The target was a zinc finger DksA/TraR C4-type domain-containing protein from an unclassified Nocardioides.

Target sequence: MPSHAPSSARASSSAPEGVAHPSTCQGPHMTTSDASSLNAFTNMHDYLATVEDARRRQLDALPTRTLDPVEAAHRAAVEQIVDEVVTARHRLTVGLYGVCTGCEEPIATERLEFRPWATTCIKCSQR

Starting minibinder: QSLMEQAKDKLRELMKGIAQDALNEFLKRVDEFENSETGSEEEDRALRRAHIRLEREFRKKVKSEKKLREFNKIIEVILRILLGQ

This is the structural model for those sequences.
């Protein structure tokens, strides 16, 4: 299982296969019985669940009150990641994984390889 | 002093004397991203590559799990500031 900042070194091993379509599809010719597509969905589903569990444990271990602004910001960052993972898991189940919630354009494959729980493209992430 | 500057200062202190070329490149990419009015895929890629290099160089020199957790904490704060603006 990767560490809490794992995806930078893990390029593509459990990520969707880099298609322009949401994660459960390899392209317009794919069917639900395709073992390769089903394995990729299952791997991403399981991976996101483990990320959520790990990040929730991290959040539980972080102080809820601190005078150090960087410590407080770190807790907020972990909270945001949990929220993103929850959203990404839901979008995976409804066939919208990899589609930006802000602009509805595909999220760049490289972004999803490094941040599999991303729900927005880089432009929408900056707002 | 802004939160970003506080985080950068903590990173400089943690990495004092360690992998300064990688640190300078990472901080340069953070500054460029911070001053961009819209993110681009090229800017995101450059920042991501600099982050990977920085972590790799840090791990070569620093074996302490406590210091690695501090490194990760600071990086996550910097990245949240950049992505949540």
């Amino acid at each position: 299982m990767p560490s809490h900042a794992p995806s930078s070194a893990r390029a593509s091993s459990s990520a969707p296969e880099g298609v322009a379509h949401p994660s459960t599809c390899q392209g317009p010719h794919m069917t639900t019985s395709d073992a390769s597509s089903l394995n990729a969905f299952t791997n991403m589903h399981d991976y996101l669940a483990t990320v959520e569990d790990a990040r929730r444990r991290q959040l539980d271990a972080l102080p809820t009150r601190t005078l150090d602004p960087v410590e407080a910001a770190h807790r907020a960052a972990v909270e945001q990641i949990v929220d993103e993972v929850v959203t990404a898991r839901h979008r995976l189940t409804v066939g919208l994984y990899g589609v930006c919630t802000g602009c509805e354009e595909p999220i760049a494959t490289e972004r999803l390889e490094f941040r599999p729980w991303a729900t927005t493209c880089i432009k929408c992430s900056q707002r | 002093q802004s939160l970003m500057e506080q985080a950068k200062d903590k990173l400089r202190e943690l990495m004092k004397g360690i992998a300064q070329d990688a640190l300078n490149e990472f901080l340069k990419r953070v500054d460029e991203f911070e001053n961009s009015e819209t993110g681009s895929e090229e800017e995101d890629r450059a920042l991501r590559r600099a982050h990977i290099r920085l972590e790799r160089e840090f791990r070569k020199k620093v074996k302490s799990e406590k210091k690695l957790r501090e490194f990760n904490k600071i990086i996550e704060v910097i990245l949240r500031i950049l992505l949540g603006q």

Every structure here was modelled, and each call on whether a mutation strengthened, weakened or maintained binding came from computation, not experiment.

D44N+R45H+R48A was predicted to bind much worse than the starting design. On the binder's third helix, R45 and R48 had both formed salt bridges with the target's E110. H45 merely rested against that glutamate, A48 kept only the contact with target F114, and N44 loosened its hold on target I122. The binder also moved. Losing the charge pairing probably contributed, and the starting design remained the template for further mutations.

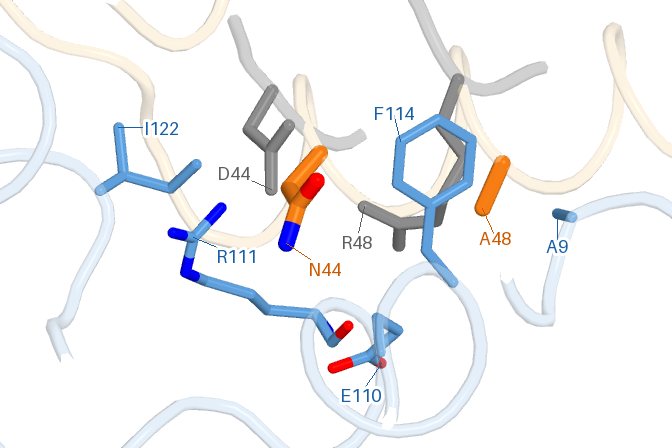
R48A and D44N near target E110, R111, F114 and I122, with old side chains in gray, new ones in orange and target residues in blue. Here and below, any dashes link polar atoms that lie close in one sampled model; the text goes by what most predictions agree on, which may be fewer bonds.

G39W+D44N was also predicted to be very harmful. G39, in the loop before helix 3, had made a backbone hydrogen bond to target Q126. Tryptophan gave that up to lie against target I122, which N44 now only grazed. The binder shifted, and its R48 lost the salt bridge to target E110. The bulky ring may have crowded this corner, though D44N could have been just as responsible.

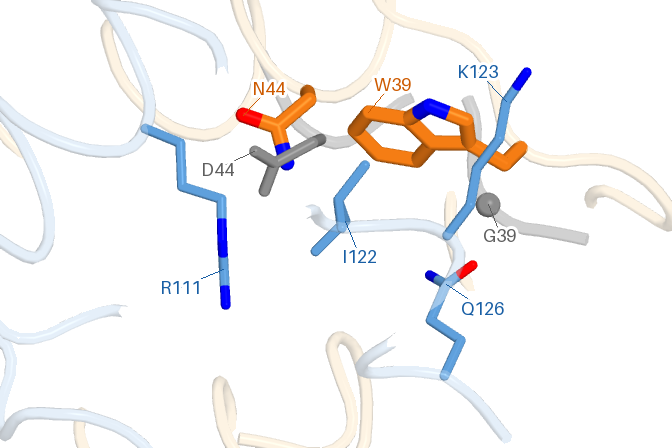
G39W and D44N with target R111, I122, K123 and Q126.

K10R+G84L was predicted to bind better and became the template. In helix 1, R10 did the same job as the lysine, pairing with target D68 and leaning on V70. At the end of helix 4, G84 had only brushed target S125, whereas L84 made a backbone hydrogen bond to target R115. The backbone of binder L82 and L83 also bonded to target Q126, replacing the bond from G39. Better seating of the binder's tail was one plausible explanation, but neither mutation was tested alone.

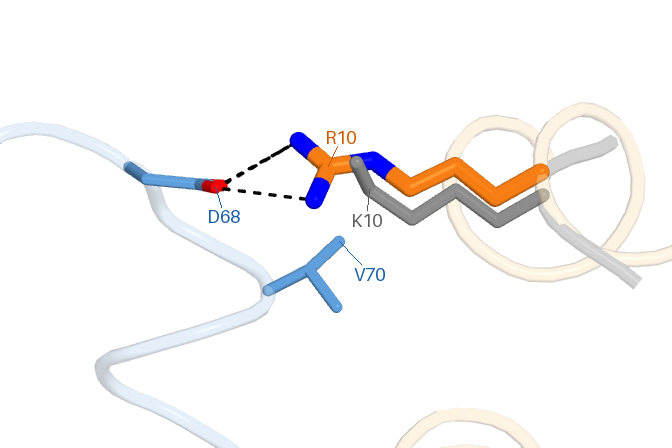
K10R beside target D68 and V70.

Q6I+R48I+R80Y was predicted to be helpful too, and all three mutations were carried into the template. I6, like the glutamine, hardly reached target P69 and V70. I48 gave up the salt bridge to target E110 and settled against R111 and F114, while binder D44 gained a salt bridge to that same R111. Removing a positive charge next to a target arginine may have made this easier. In helix 4, Y80 traded the arginine's hydrogen bond to target Q80 for packing across A76, A77 and Q80, a patch whose small alanines leave room for a flat ring. The binder's G39 also recovered its bond to target Q126.

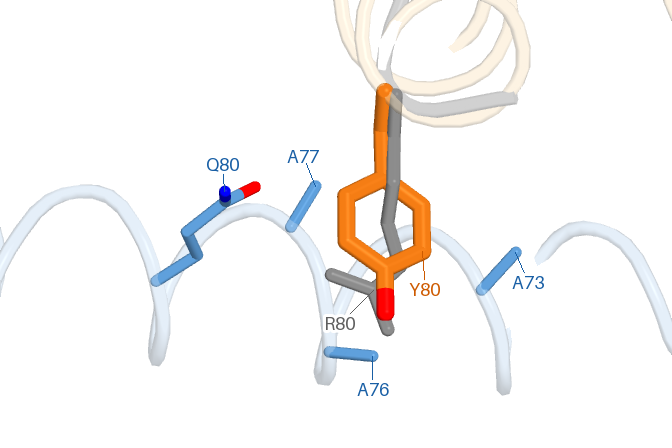
R80Y with target A73, A76, A77 and Q80.

With F33Y+R49L+N72K, the binder was predicted to bind worse than the template. Y33, in helix 2, kept the phenylalanine's contacts with target I122 and Q126. L49, however, lost the arginine's salt bridge to target E110, and K72 lost the asparagine's hydrogen bond to the backbone of target S13. Those polar losses were the visible suspects, even though binder R45 took over the pairing with E110.

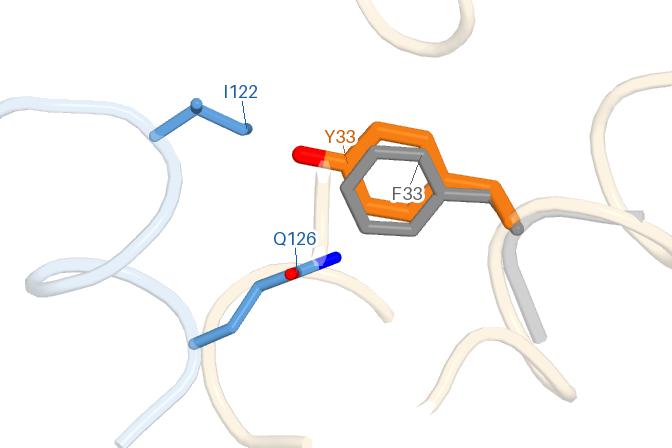
F33Y next to target I122 and Q126.

N72D+E76D+L83D was predicted to be harmless but no help, so the template stayed. In helix 4, the shorter D76 kept the salt bridge to target R55 and still touched H74, without the glutamate's hydrogen bond to it. D72 no longer bonded to target S13, and D83 was as peripheral as the leucine had been. Neither hydrogen bond appeared essential.

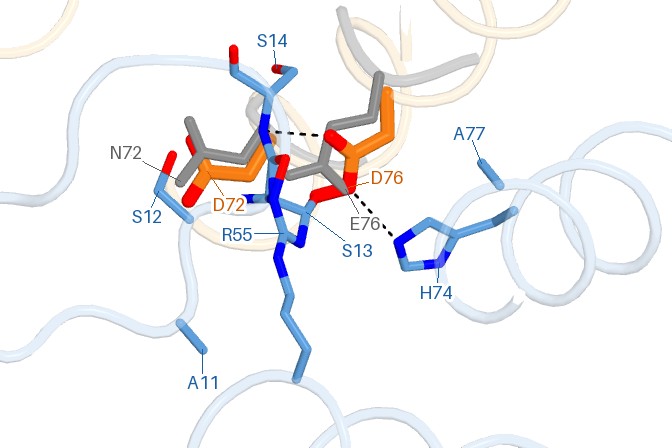
E76D and N72D with target S13, R55, H74 and neighboring residues.

I48V+K73R was predicted to be harmful. Valine, a carbon shorter than isoleucine, still reached target F114 but not R111. In helix 4, K73 had lain along target E71 and H74 and formed a salt bridge with E71, whereas R73 kept only H74 and the binder slid to a new position. Both mutations looked conservative on paper, yet each gave up a partner.

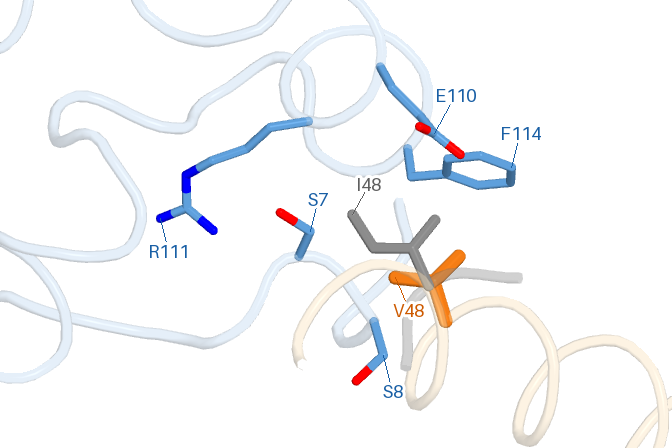
I48V near target E110, R111 and F114.

For E76T+L79V, predicted binding was essentially unchanged, and neither mutation was kept. T76 stayed against target H74 but lost both the hydrogen bond to it and the salt bridge to R55. Binder position 79 had no consistent partner before or after. The binder adjusted its placement, and the result suggested that even the R55 salt bridge was dispensable.

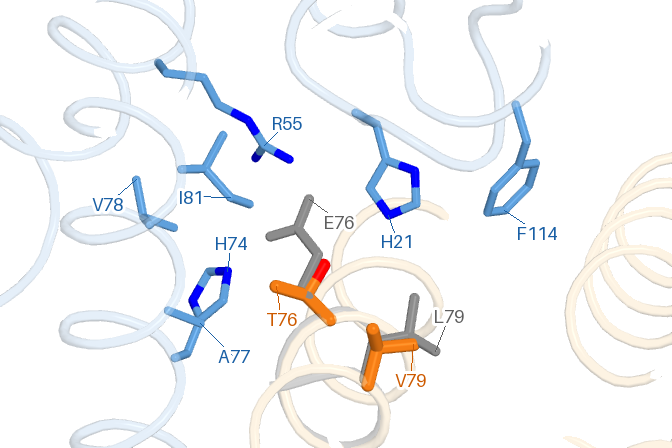
E76T and L79V with target R55, H74, A77, V78 and I81.

L3F+R69G was predicted to weaken binding. Near the start of helix 1, L3 had covered target P69 and V70, but the larger, stiffer phenylalanine touched only P69. Binder position 69 made no lasting contact as either residue, although glycine tends to destabilize a helix. A poorer hydrophobic fit or a floppier helix 4 could each have explained the result.

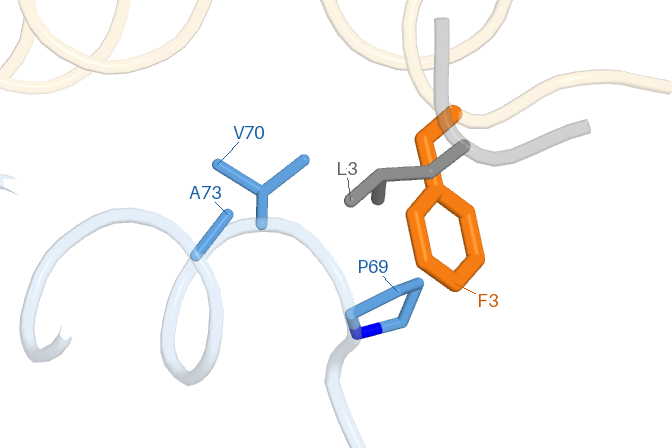
L3F beside target P69, V70 and A73.

T38Q+Y80V+Q85H was predicted to bind worse. Binder loop position 38 stayed at the fringe near target Q126. Where Y80 had spanned target A76, A77 and Q80, the small valine reached only A77. H85, at the binder's C-terminus, picked up packing and a hydrogen bond with target Q80, but this apparently did not make up for what was lost.

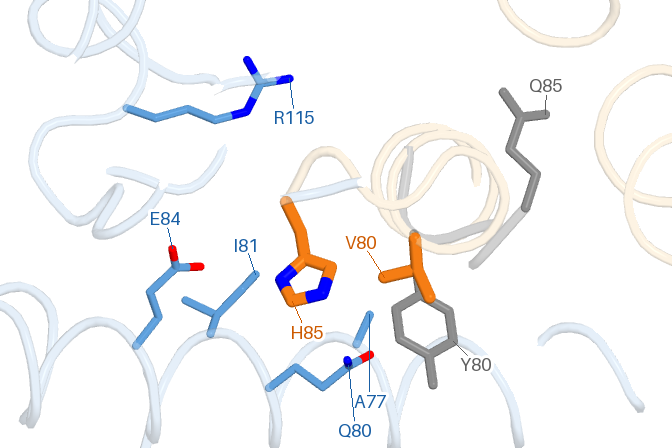
Q85H and Y80V near target A77, Q80, I81, E84 and R115, with the old binder laid onto the new pose.

T38F+I48V+Y80M was predicted to do considerable harm. F38 only skimmed target Q126, as the threonine had. V48 again fell short of target R111, and this time the salt bridge from binder D44 to R111 went too. M80 covered target A73, A76 and A77 but left Q80. The flexible chain may have been a poor substitute for the ring, though the weakened grip on R111 was an equally reasonable cause.

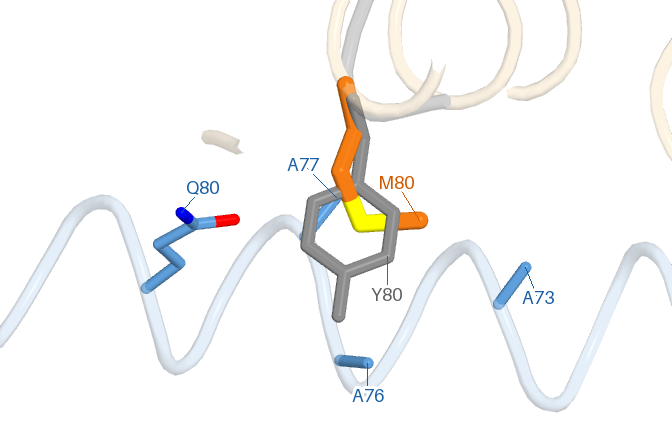
Y80M with target A73, A76, A77 and Q80.

Far worse binding was predicted for D44W+K73H. W44 still lay against target I122 but had no charge to offer R111, which binder I48 also stopped touching. H73, shorter than lysine and mostly neutral, kept target H74 and lost E71. Removing salt bridges on both helix 3 and helix 4 was the likely problem.

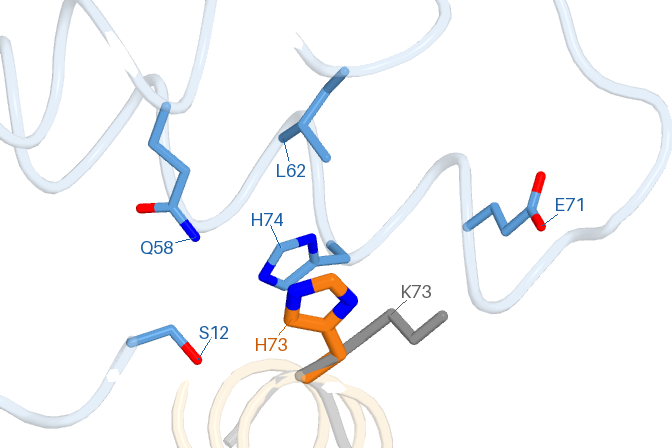
K73H near target Q58, L62, E71 and H74.

R10L+F33Y+E55L was likewise predicted to be very harmful. L10 kept the hydrophobic contact with target V70 but could not pair with D68. Y33 came away from target I122 and Q126, and L55 in helix 3 lost the glutamate's faint contact with target S14. The binder moved, with G39 releasing target Q126, and D44 and I48 releasing R111. Since tyrosine had held its contacts at position 33 earlier, its detachment here may have followed from that wider movement.

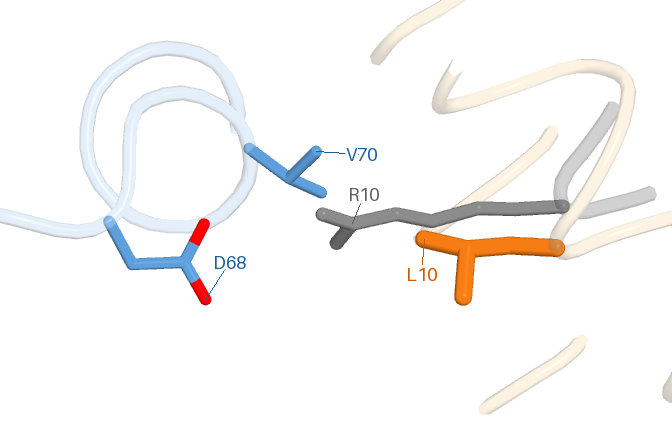
R10L beside target D68 and V70.

F33Q+E65V was predicted to be harmless, with no gain to carry forward. Q33 replaced the ring's packing against target I122 and Q126 with a hydrogen bond to Q126. Position 65, in helix 4, had no regular target partner either way. The binder shifted and brought its L83 against target Q80. An aromatic residue at position 33 thus seemed optional, at least with a polar contact in its place.

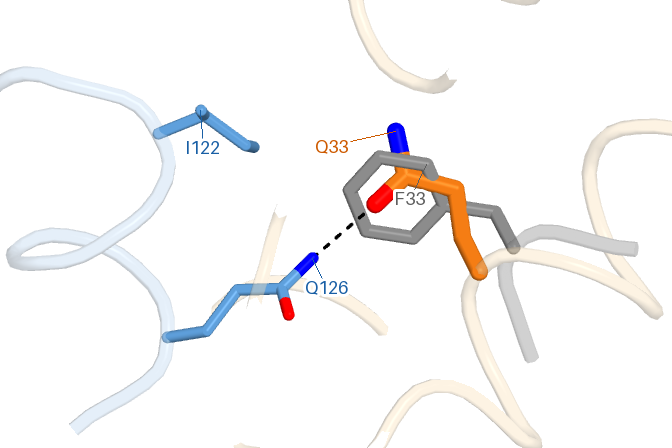
F33Q with target I122 and Q126.

F33L+I48R+Q85Y was predicted to bind worse. Unlike the glutamine, L33 found no stable partner after losing target I122 and Q126. R48 still lay against target R111 and F114, but it placed a positive charge close to R111 and R115. That likely repulsion fitted the earlier gain when R48I was among the mutations. Y85 added contact with target Q80 without rescuing the variant.

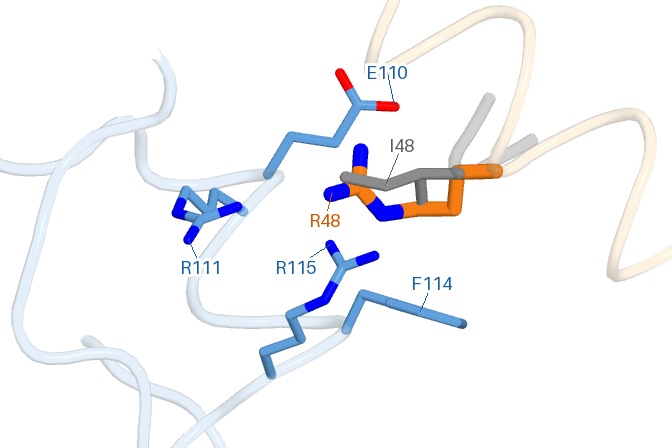
I48R among target E110, R111, F114 and R115.

R10A+D44H+E76N was predicted to be severely harmful, and the complex could not be placed reliably enough to read new contacts. In the template, these binder residues had formed salt bridges with target D68, R111 and R55, respectively. Because position 76 had already tolerated losing its charge, the mutations at 10 and 44, or the combined loss, seemed the likelier cause.

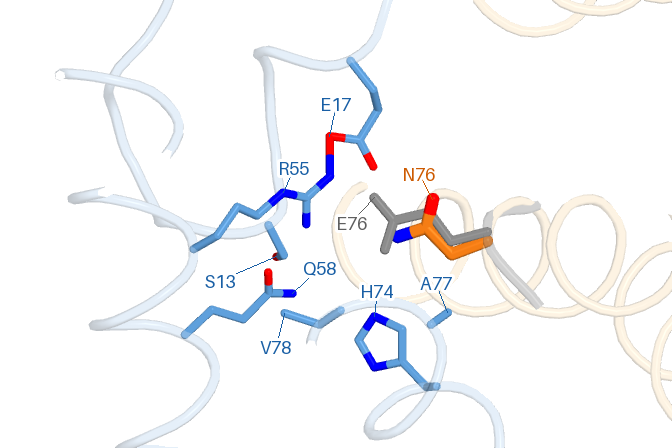
E76N near target R55, Q58, H74, A77 and V78, with the variant laid onto the earlier design's pose.

L3D+D44S was predicted to be harmful. The charged D3 lost target V70 and only grazed P69, as might be expected on a hydrophobic patch. S44 kept target I122 but not the salt bridge to R111. The binder repositioned, pulling its F33, I48 and I52 off target I122, R111 and F114, respectively, so the disturbance spread beyond the mutated sites.

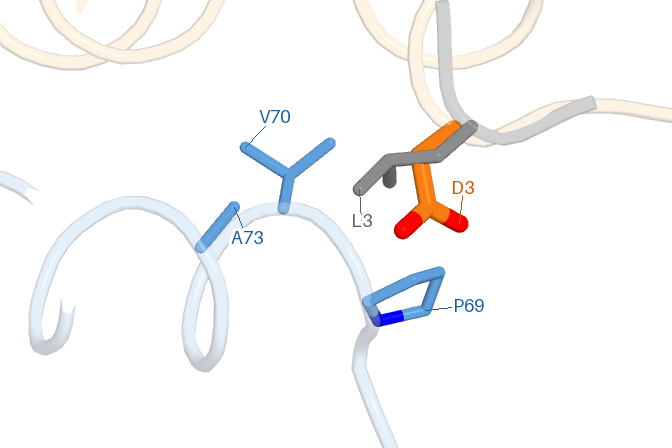
L3D next to target P69, V70 and A73.

R59I+E76K was predicted to bind about as well as the template, which was retained. I59, in helix 3, dropped the arginine's hydrogen bond to the backbone of target S14. Despite the charge reversal, K76 found a new salt bridge with target E17 in place of R55 and laid its long chain along H74, A77, V78 and I81. Having both an acidic and a basic partner within reach may have helped make this position so tolerant.

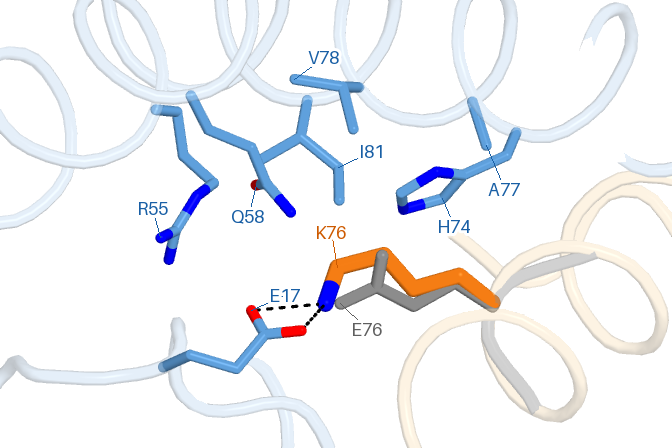
E76K with target E17, R55, H74, A77, V78 and I81.

E76R+V77I+L79M was predicted to bind much worse. Unlike the lysine, R76 made no salt bridge with target E17, and it sat close to the like-charged R55, resting on I81. I77 added target V70 to the valine's contacts with A73 and H74, while M79 stayed off the interface. Elsewhere, binder L3 lost target P69, R10 lost its salt bridge to D68, and K73 lost its packing against E71. The bulkier I77 may have pushed those neighbors away, but its effect could not be separated from repulsion at position 76.

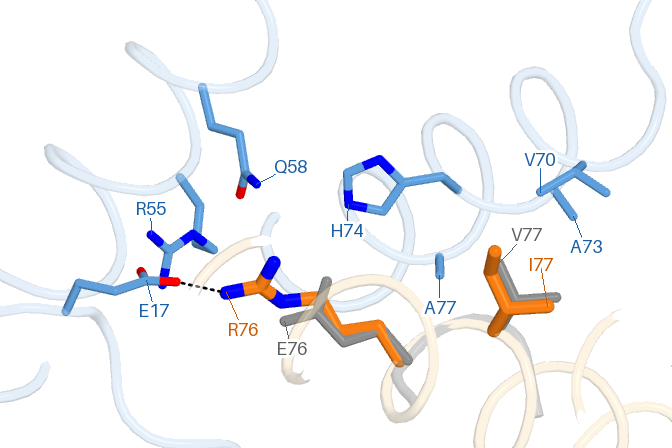
E76R and V77I with target E17, R55, V70, A73, H74 and A77.

The best design overall was the template carrying Q6I+K10R+R48I+R80Y+G84L. It had a confidently modelled interface and was predicted to bind far better than the starting design.

Final sequence: QSLMEIAKDRLRELMKGIAQDALNEFLKRVDEFENSETGSEEEDRALIRAHIRLEREFRKKVKSEKKLREFNKIIEVILYILLLQ

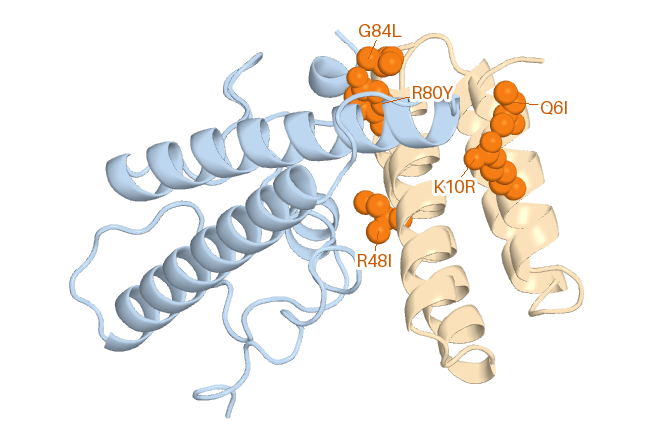
The whole final complex, with the target in pale blue, the binder in pale orange and side chains that differ from the start as orange spheres.

Since mutations always came in groups, the lessons rested on recurring patterns. Along the target stretch from D68 to Q80, the predictions favored a binder with leucine at 3 against P69 and V70, arginine or lysine at 10 for D68, and lysine at 73 for E71. They also favored a compact valine at 77 against A73 and H74, and tyrosine at 80 across A76, A77 and Q80.

On the target's other main patch, they favored aspartate at binder position 44 for R111, isoleucine at 48 against R111 and F114, and H51 and I52 also covering F114. Arginine at 45 or 49 supplied a partner for target E110. Binder F33 and the backbone of G39 held the area around target I122 and Q126, with glutamine a workable alternative at 33. Binder position 76 accepted glutamate, aspartate, threonine or lysine, and the hydrogen bonds from 59 and 72 to the target's N-terminal loop appeared expendable.

The predictions argued against replacing binder D44, removing the positive charge at 10, or swapping L3, K73 or Y80 for the alternatives tried. They also disfavored a smaller side chain at 48, and an arginine left facing a target arginine from position 48 or 76.